# Reading mutations in a minibinder against Nocardia ZapA

Target, the cell division protein ZapA from Nocardia: MIEAVGAWPIPDGAERARRIQENLMAAVRGAFPDPQMVAYLAVGPLMVAMGRIEVELLDARRRIGELERALAERDS

Starting binder, 83 residues: DEEDKVIATVKVVDEKTGVEVTIELKKSGKLEIKVKGADGKETKKKFDPKKFKLKVDEDDPADVLLAKNIMKFIAKEIIKEFQ

Co-folded model of the target and the binder:
């Protein structure tokens, strides 16, 4: 299990995901090598991280739309 | 000084035995564990940084939740030692 967690290919720059990976490795290495434990430790945190990223993405898309409309008005 | 700041706390009480485990996460990533037995005796443990240290952004709720999950699991495993 610990080798599998450490081998997950986290993209460069995905610092939130890498911290989660590192903390899961610490837990498995230091205390609890039960394979099912990774799921119990991680599912909630991953859902929170994913939800935050989704909201950030939606906010970014909204802002892009506002800027595009503002740019189009300049050209009219 | 800033590294000694507590950024998360978990407390687990075993209702069968009365054993209470409190775990504090320091900003440094270290855990401090206090075990209060049914007789009221209290012991403290600090995890060896080489063995168990977390990297938590205290402003990232996913990091904090994962840390609390790990701490709660550790507390429950400690409680099993008293059963």
């Amino acid at each position: 299990m610990i080798e599998a967690v450490g081998a997950w290919p986290i993209p460069d720059g995905a610092e939130r995901a890498r911290r989660i990976q590192e903390n899961l490795m610490a837990a498995v290495r230091g205390a609890f090598p039960d394979p099912q434990m990774v799921a119990y430790l991680a599912v909630g945190p991953l859902m929170v991280a994913m939800g935050r990223i989704e909201v950030e993405l939606l906010d970014a898309r909204r802002r892009i739309g506002e800027l595009e409309r503002a740019l189009a008005e300049r050209d009219s | 000084d800033e590294e000694d700041k507590v950024i998360a706390t978990v407390k687990v009480v075993d209702e069968k035995t009365g054993v209470e485990v409190t775990i504090e996460l320091k900003k440094s990533g270290k855990l401090e564990i206090k075990v209060k037995g049914a007789d009221g005796k209290e012991t403290k443990k600090k995890f060896d940084p080489k063995k168990f240290k977390l990297k938590v952004d205290e402003d990232d709720p996913a990091d904090v939740l994962l840390a609390k999950n790990i701490m709660k699991f550790i507390a429950k495993e400690i409680i099993k030692e008293f059963q």

The site on ZapA was mostly helical. Its nonpolar surface included I20, L24, A27, M37, L41, P45 and V48, along with loop residues F32 and P33, while R19, E22 and R52 supplied charges. The binder met it with a helix and a neighboring loop.

All structures and effects here came from prediction, and no binding was measured. Each mutant was compared with the reference, the best design up to that point. Mutations always refer to the binder.

## 1. Positions 65 and 73

Introduced into the starting design, L65→I/F73→V produced a large loss in predicted binding. Binder L65 had rested against target G44 and P45, and binder F73 against target F32 and M37. The mutant could not be placed reliably. Both new side chains branch at the beta carbon, which may have suited the binder's helix poorly.

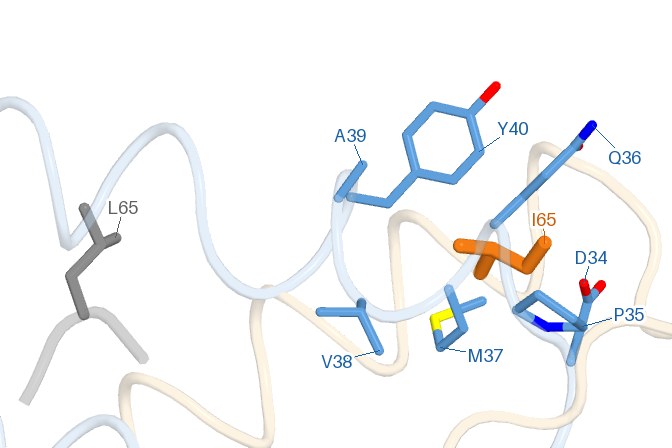
L65→I overlaid on the earlier pose, with the old side chain gray, the new one orange and target residues D34 to Y40 blue. These views use one predicted model apiece and draw its polar contacts as dashes; the discussion ignores those that don't recur across predictions.

## 2. Positions 1 and 52

With D1→N/F52→V introduced, predicted affinity rose, and this mutant became the reference. Binder position 1 made no stable contact before or after. In the loop, valine kept the phenylalanine's contacts with target A26 and G30 but gave up A27. Binder D63 also stopped packing against target R19, and binder I70 against target L41. These contacts did not explain the gain, and neither mutation was tested alone.

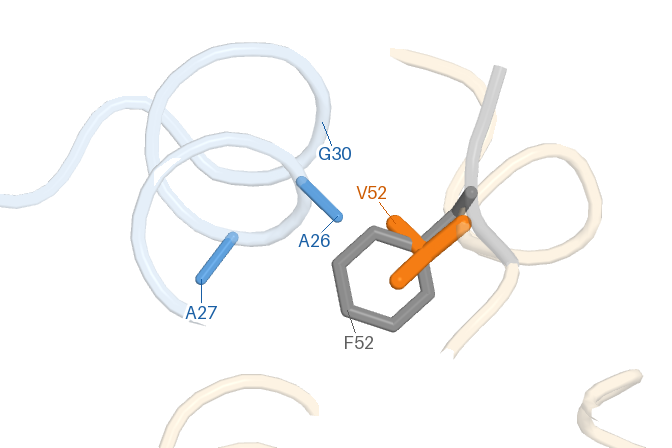
F52→V beside target A26, A27 and G30.

## 3. Positions 65 and 69

The takeaway for L65→Q/N69→Q was that predicted binding deteriorated sharply. Binder N69 had packed against target L41 and hydrogen-bonded to its backbone. No dependable pose emerged. Glutamine's extra carbon may have misplaced that amide, while position 65 became polar opposite a nonpolar patch.

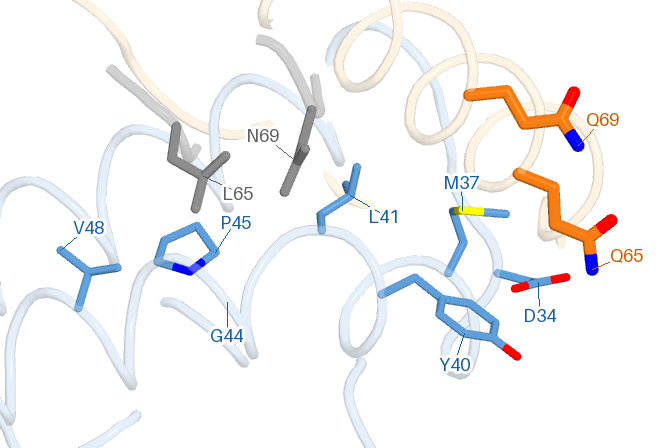
L65→Q/N69→Q overlaid on the earlier pose, near target L41, G44 and P45.

## 4. Positions 52 and 73

The binder was changed by V52→I/F73→S, with essentially no net effect on predicted binding, so the reference stayed. Isoleucine kept only target G30. Serine touched target F32, whereas in this reference F73 had covered A31, P33 and M37. Binder I70 and E77 picked up target L41 and F32 respectively, perhaps compensating, though binder A62 lost target P45.

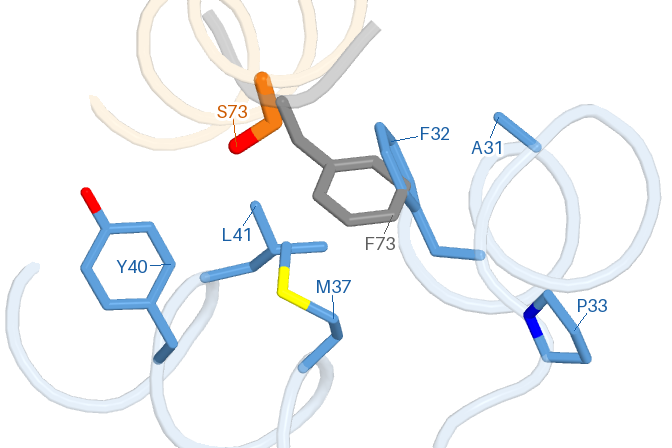
F73→S among target A31, F32, P33 and M37.

## 5. Positions 63 and 66

When it came to D63→N/L66→I, predicted binding got much worse, and the pose became uncertain. Binder D63 had formed a salt bridge with target R19, which neutral asparagine cannot do. Binder L66 had nestled among target I20, L24, L41 and P45, where isoleucine offered the same volume in a different shape. Either change could have been responsible.

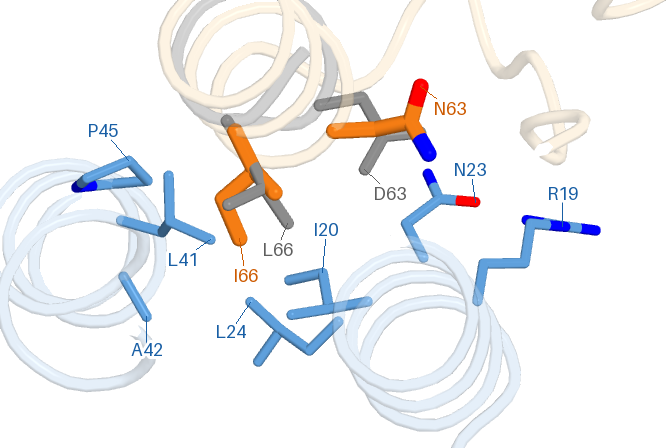
D63→N/L66→I near target R19, I20, L24 and L41.

## 6. Positions 65 and 66

Introduced into the reference, L65→E/L66→F produced a large loss in modelled binding. Glutamate kept target P45 but lost G44, bringing charge to a nonpolar surface. Phenylalanine retained the leucine's partners and added target N23 and A42, while binder I70 lost N23. The ring may have crowded the pocket: touching more residues need not mean fitting better.

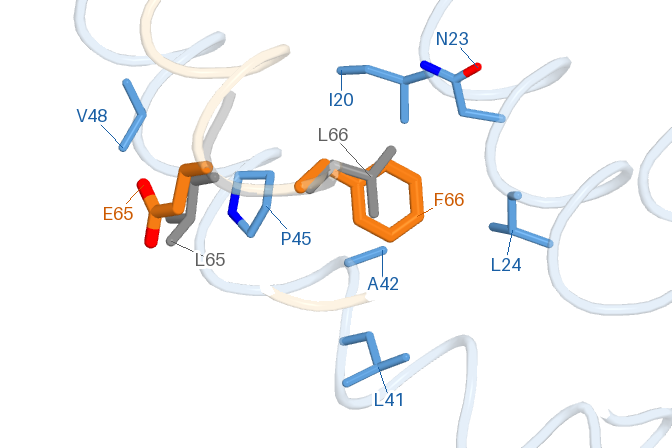
L65→E/L66→F against target I20, N23, L24, L41, A42 and P45.

## 7. Positions 62 and 73

With A62→Q/F73→M introduced, predicted affinity fell. Glutamine kept the alanine's contacts with target P45, V48 and A49 and added a hydrogen bond to target R52. Methionine retained target M37 but exchanged A31 and P33 for F32, Y40 and L41. The contacts gave no clear cause, although ordering two flexible side chains may have been costly.

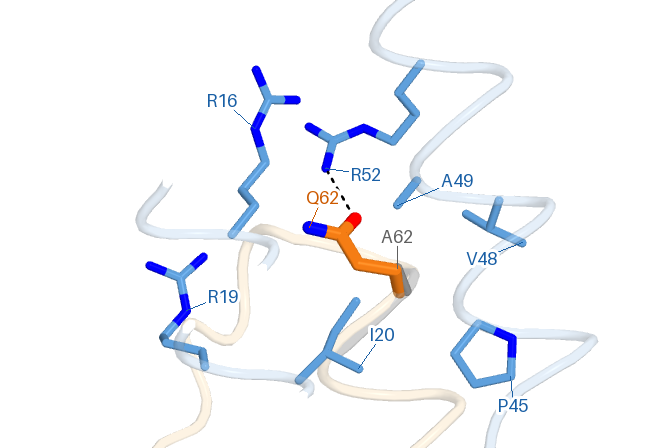
A62→Q beside target P45, V48, A49 and R52.

## 8. Positions 46 and 53

The takeaway for K46→A/K53→F was that computed binding deteriorated. Binder position 46 had no lasting contact in either form. Binder K53 had grazed target A26, and phenylalanine merely brushed N23 and A26. So little changed at the interface that the loss remained unexplained.

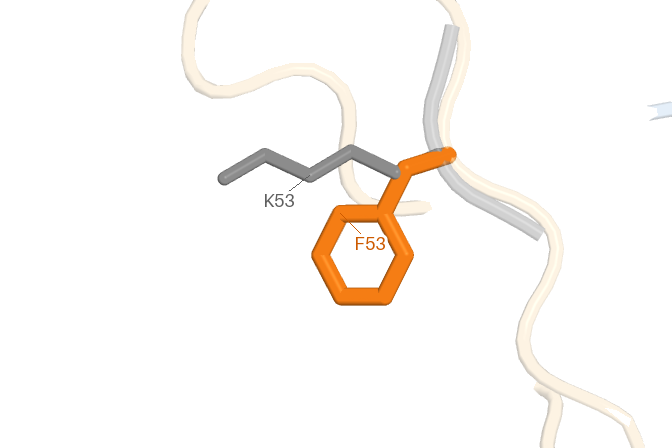
K53→F, with no target residue near enough to be drawn.

## 9. Positions 65 and 69

The binder was changed by L65→T/N69→Q, and severe impairment of predicted binding followed, with no trustworthy pose. Threonine offered less nonpolar surface than leucine to target G44 and P45. N69→Q recurred from mutant 3, hinting that the hydrogen bond to target L41 needed the shorter amide, but position 65 changed both times.

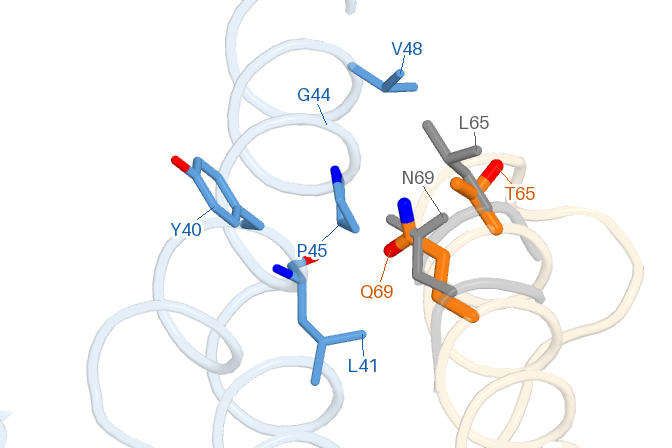
L65→T/N69→Q near target L41, G44 and P45.

## 10. Positions 61 and 63

As for P61→Y/D63→E, predicted binding stayed about where it was, and the reference was kept. Tyrosine held the proline's contact with target V48 but lost R52. Glutamate preserved the salt bridge to target R19 and also packed against it. This may have offset losses elsewhere: binder D60 parted from target R19, A62 from P45, and L65 from G44.

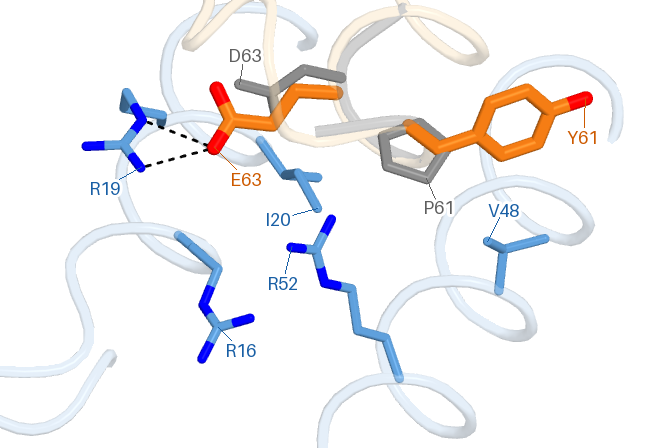
P61→Y/D63→E near target R19, V48 and R52.

## 11. Positions 60 and 66

Introduced into the reference, D60→S/L66→R produced a large loss in predicted binding and left the pose unresolved. Binder D60 had formed salt bridges with target R19 and R52. Serine removed that charge, while arginine put a long, charged side chain where leucine had occupied a hydrophobic pocket. Both were plausible causes.

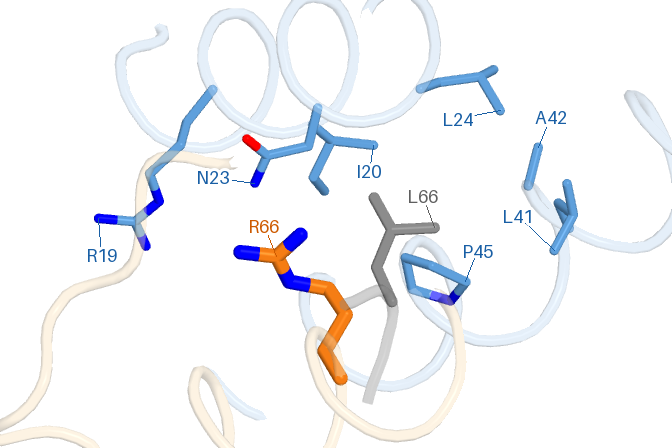
L66→R near target R19, I20, L24, L41 and P45.

## 12. Positions 46 and 66

With K46→A/L66→F introduced, modelled affinity fell steeply. Binder position 46 again made no stable contact, and phenylalanine again reached beyond the leucine's partners to target N23 and A42. The parallel with mutant 6 pointed toward a poorly fitting ring, although K46→A had also appeared in the milder loss of mutant 8.

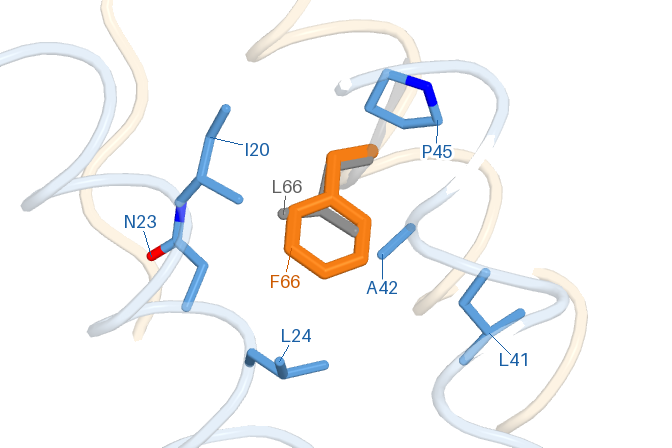
L66→F among target I20, N23, L24, L41, A42 and P45.

## 13. Positions 53 and 54

The takeaway for K53→R/L54→K was that predicted binding deteriorated greatly, with no reliable placement. Arginine preserved the charge of a binder residue that had only skimmed target A26. The more drastic change was at binder L54, which had packed against target N23. Losing that nonpolar side chain may have unsettled the loop.

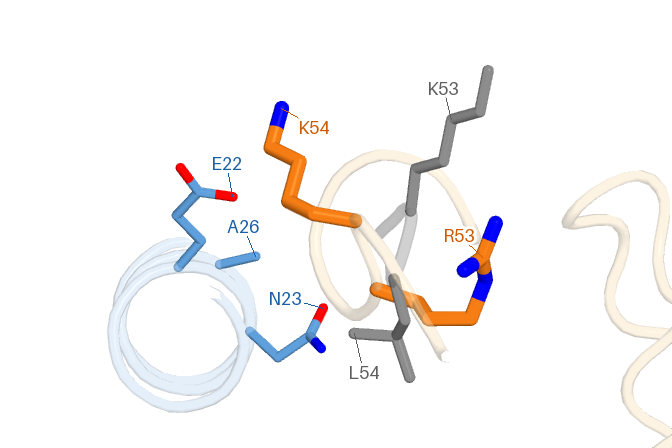
K53→R/L54→K near target E22, N23 and A26.

## 14. Positions 62 and 66

The binder was changed by A62→E/L66→F, and predicted binding was severely impaired. The pose was too uncertain to show new contacts. Glutamate brought bulk and charge where alanine had sat against target P45, V48 and A49, possibly compounding the suspected misfit of phenylalanine at binder position 66.

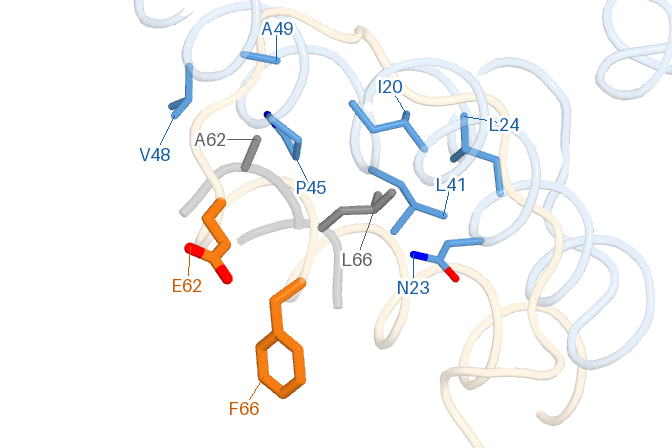
A62→E/L66→F overlaid on the earlier pose, near target I20, L24, L41, P45, V48 and A49.

## 15. Positions 47 and 65

When it came to F47→L/L65→F, predicted binding got better, and this mutant became the reference. Binder F65 kept target G44 and P45 and extended to V48, though binder A62 lost P45. In the loop, L47 kept target A31 but released F32, which binder K46 now contacted. Binder D48 gained a backbone-to-backbone hydrogen bond with target G30. The ring's broader nonpolar cover, the adjusted loop, or both could have helped.

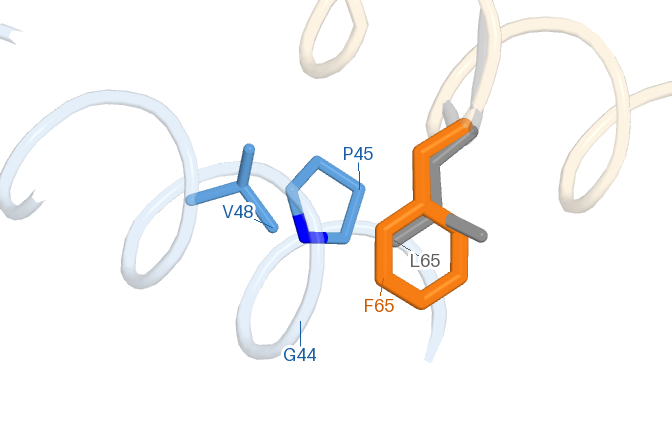
L65→F against target G44, P45 and V48.

## 16. Positions 3 and 77

Introduced into the new reference, E3→K/E77→K produced a loss in predicted binding. Neither binder glutamate had made a stable contact. K3 made none either, and K77, on the helix, only grazed target A31. More telling were the binder loop's losses: K46 left target F32, L47 left A31, and D48 lost its hydrogen bond to G30.

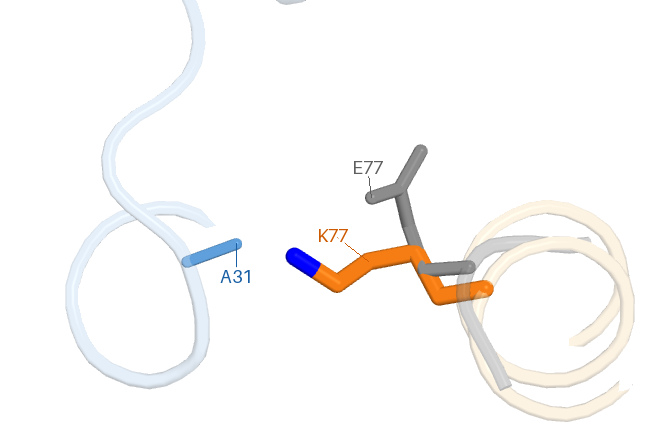
E77→K beside target A31.

## 17. Positions 28 and 77

With S28→G/E77→K introduced, computed affinity fell. Binder position 28 had no stable contact as serine or glycine, and K77 just brushed target P33. The same contacts from binder K46, L47 and D48 disappeared, casting suspicion on the shared charge reversal.

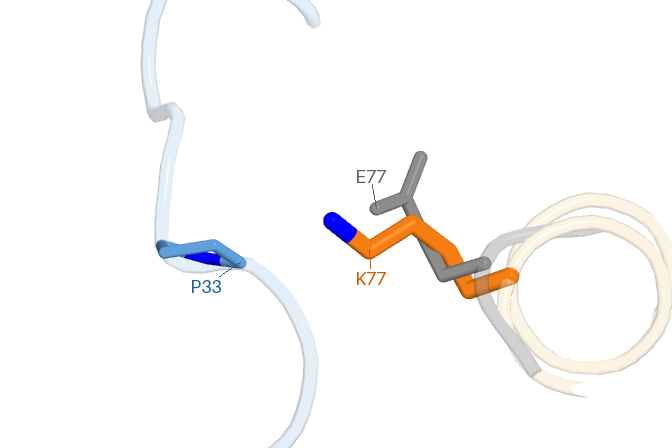
E77→K beside target P33.

## 18. Positions 64 and 77

The takeaway for V64→K/E77→K was that predicted binding deteriorated. Binder position 64 had no steady partner before or after. K77 now hydrogen-bonded to the backbone of target A31, yet the same loop contacts vanished. Their loss alongside three different partner mutations suggested that lysine at 77 disturbed the loop, although it was never tested alone.

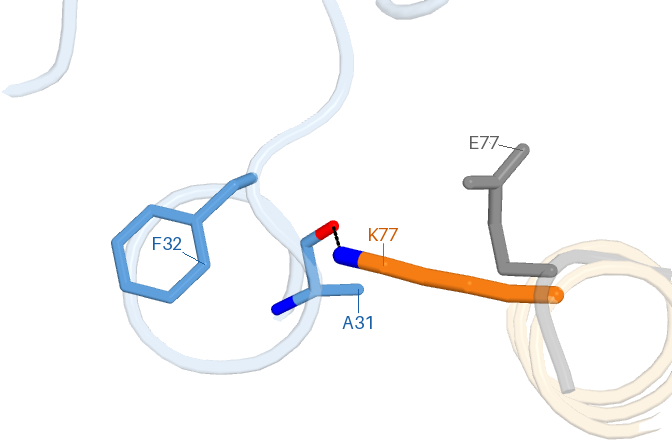
E77→K near target A31 and F32.

## What this target wants from a binder

Mutant 15 was the best design, carrying D1→N, F47→L, F52→V and L65→F. Its predicted binding was far better than that of the start, and its interface was modelled with confidence.

Final binder: NEEDKVIATVKVVDEKTGVEVTIELKKSGKLEIKVKGADGKETKKKLDPKKVKLKVDEDDPADVFLAKNIMKFIAKEIIKEFQ

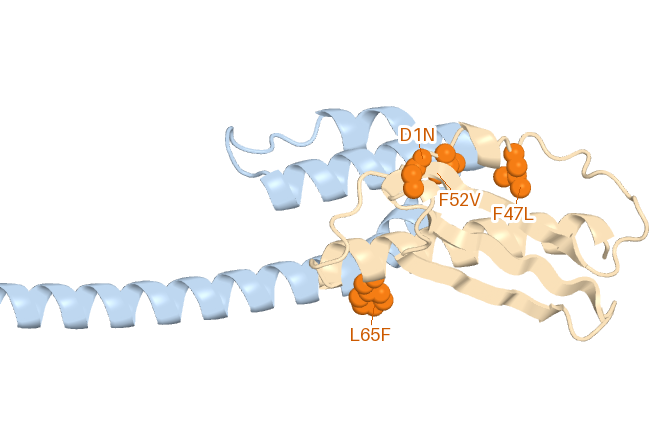
The final complex, with the target pale blue, the binder pale orange and side chains that differ from the start as orange spheres.

Because mutations came in pairs, the preferences at single positions remained inferences. On the binder's helix, the predictions favored leucine at 66 for the pocket of target I20, L24, L41 and P45, and phenylalanine at 65 across target G44, P45 and V48. They favored keeping a small alanine at 62, asparagine at 69 for the backbone of target L41, and acidic side chains at 60 and 63 facing the target's arginines. Binder I70 and F73 extended the nonpolar face, though serine at 73 was tolerated in one pairing.

In the binder's loops, the predictions favored nonpolar L47, V52 and L54, with K46 against target F32, the D48 backbone bonded to target G30, and K55 paired with target E22.

They disfavored designs with phenylalanine, isoleucine or arginine at binder position 66, polar or beta-branched residues at 65, glutamine or glutamate at 62, glutamine at 69, or lysine at 54 or 77. Throughout, preserving fit and charge pairing appeared to matter more than simply adding contacts.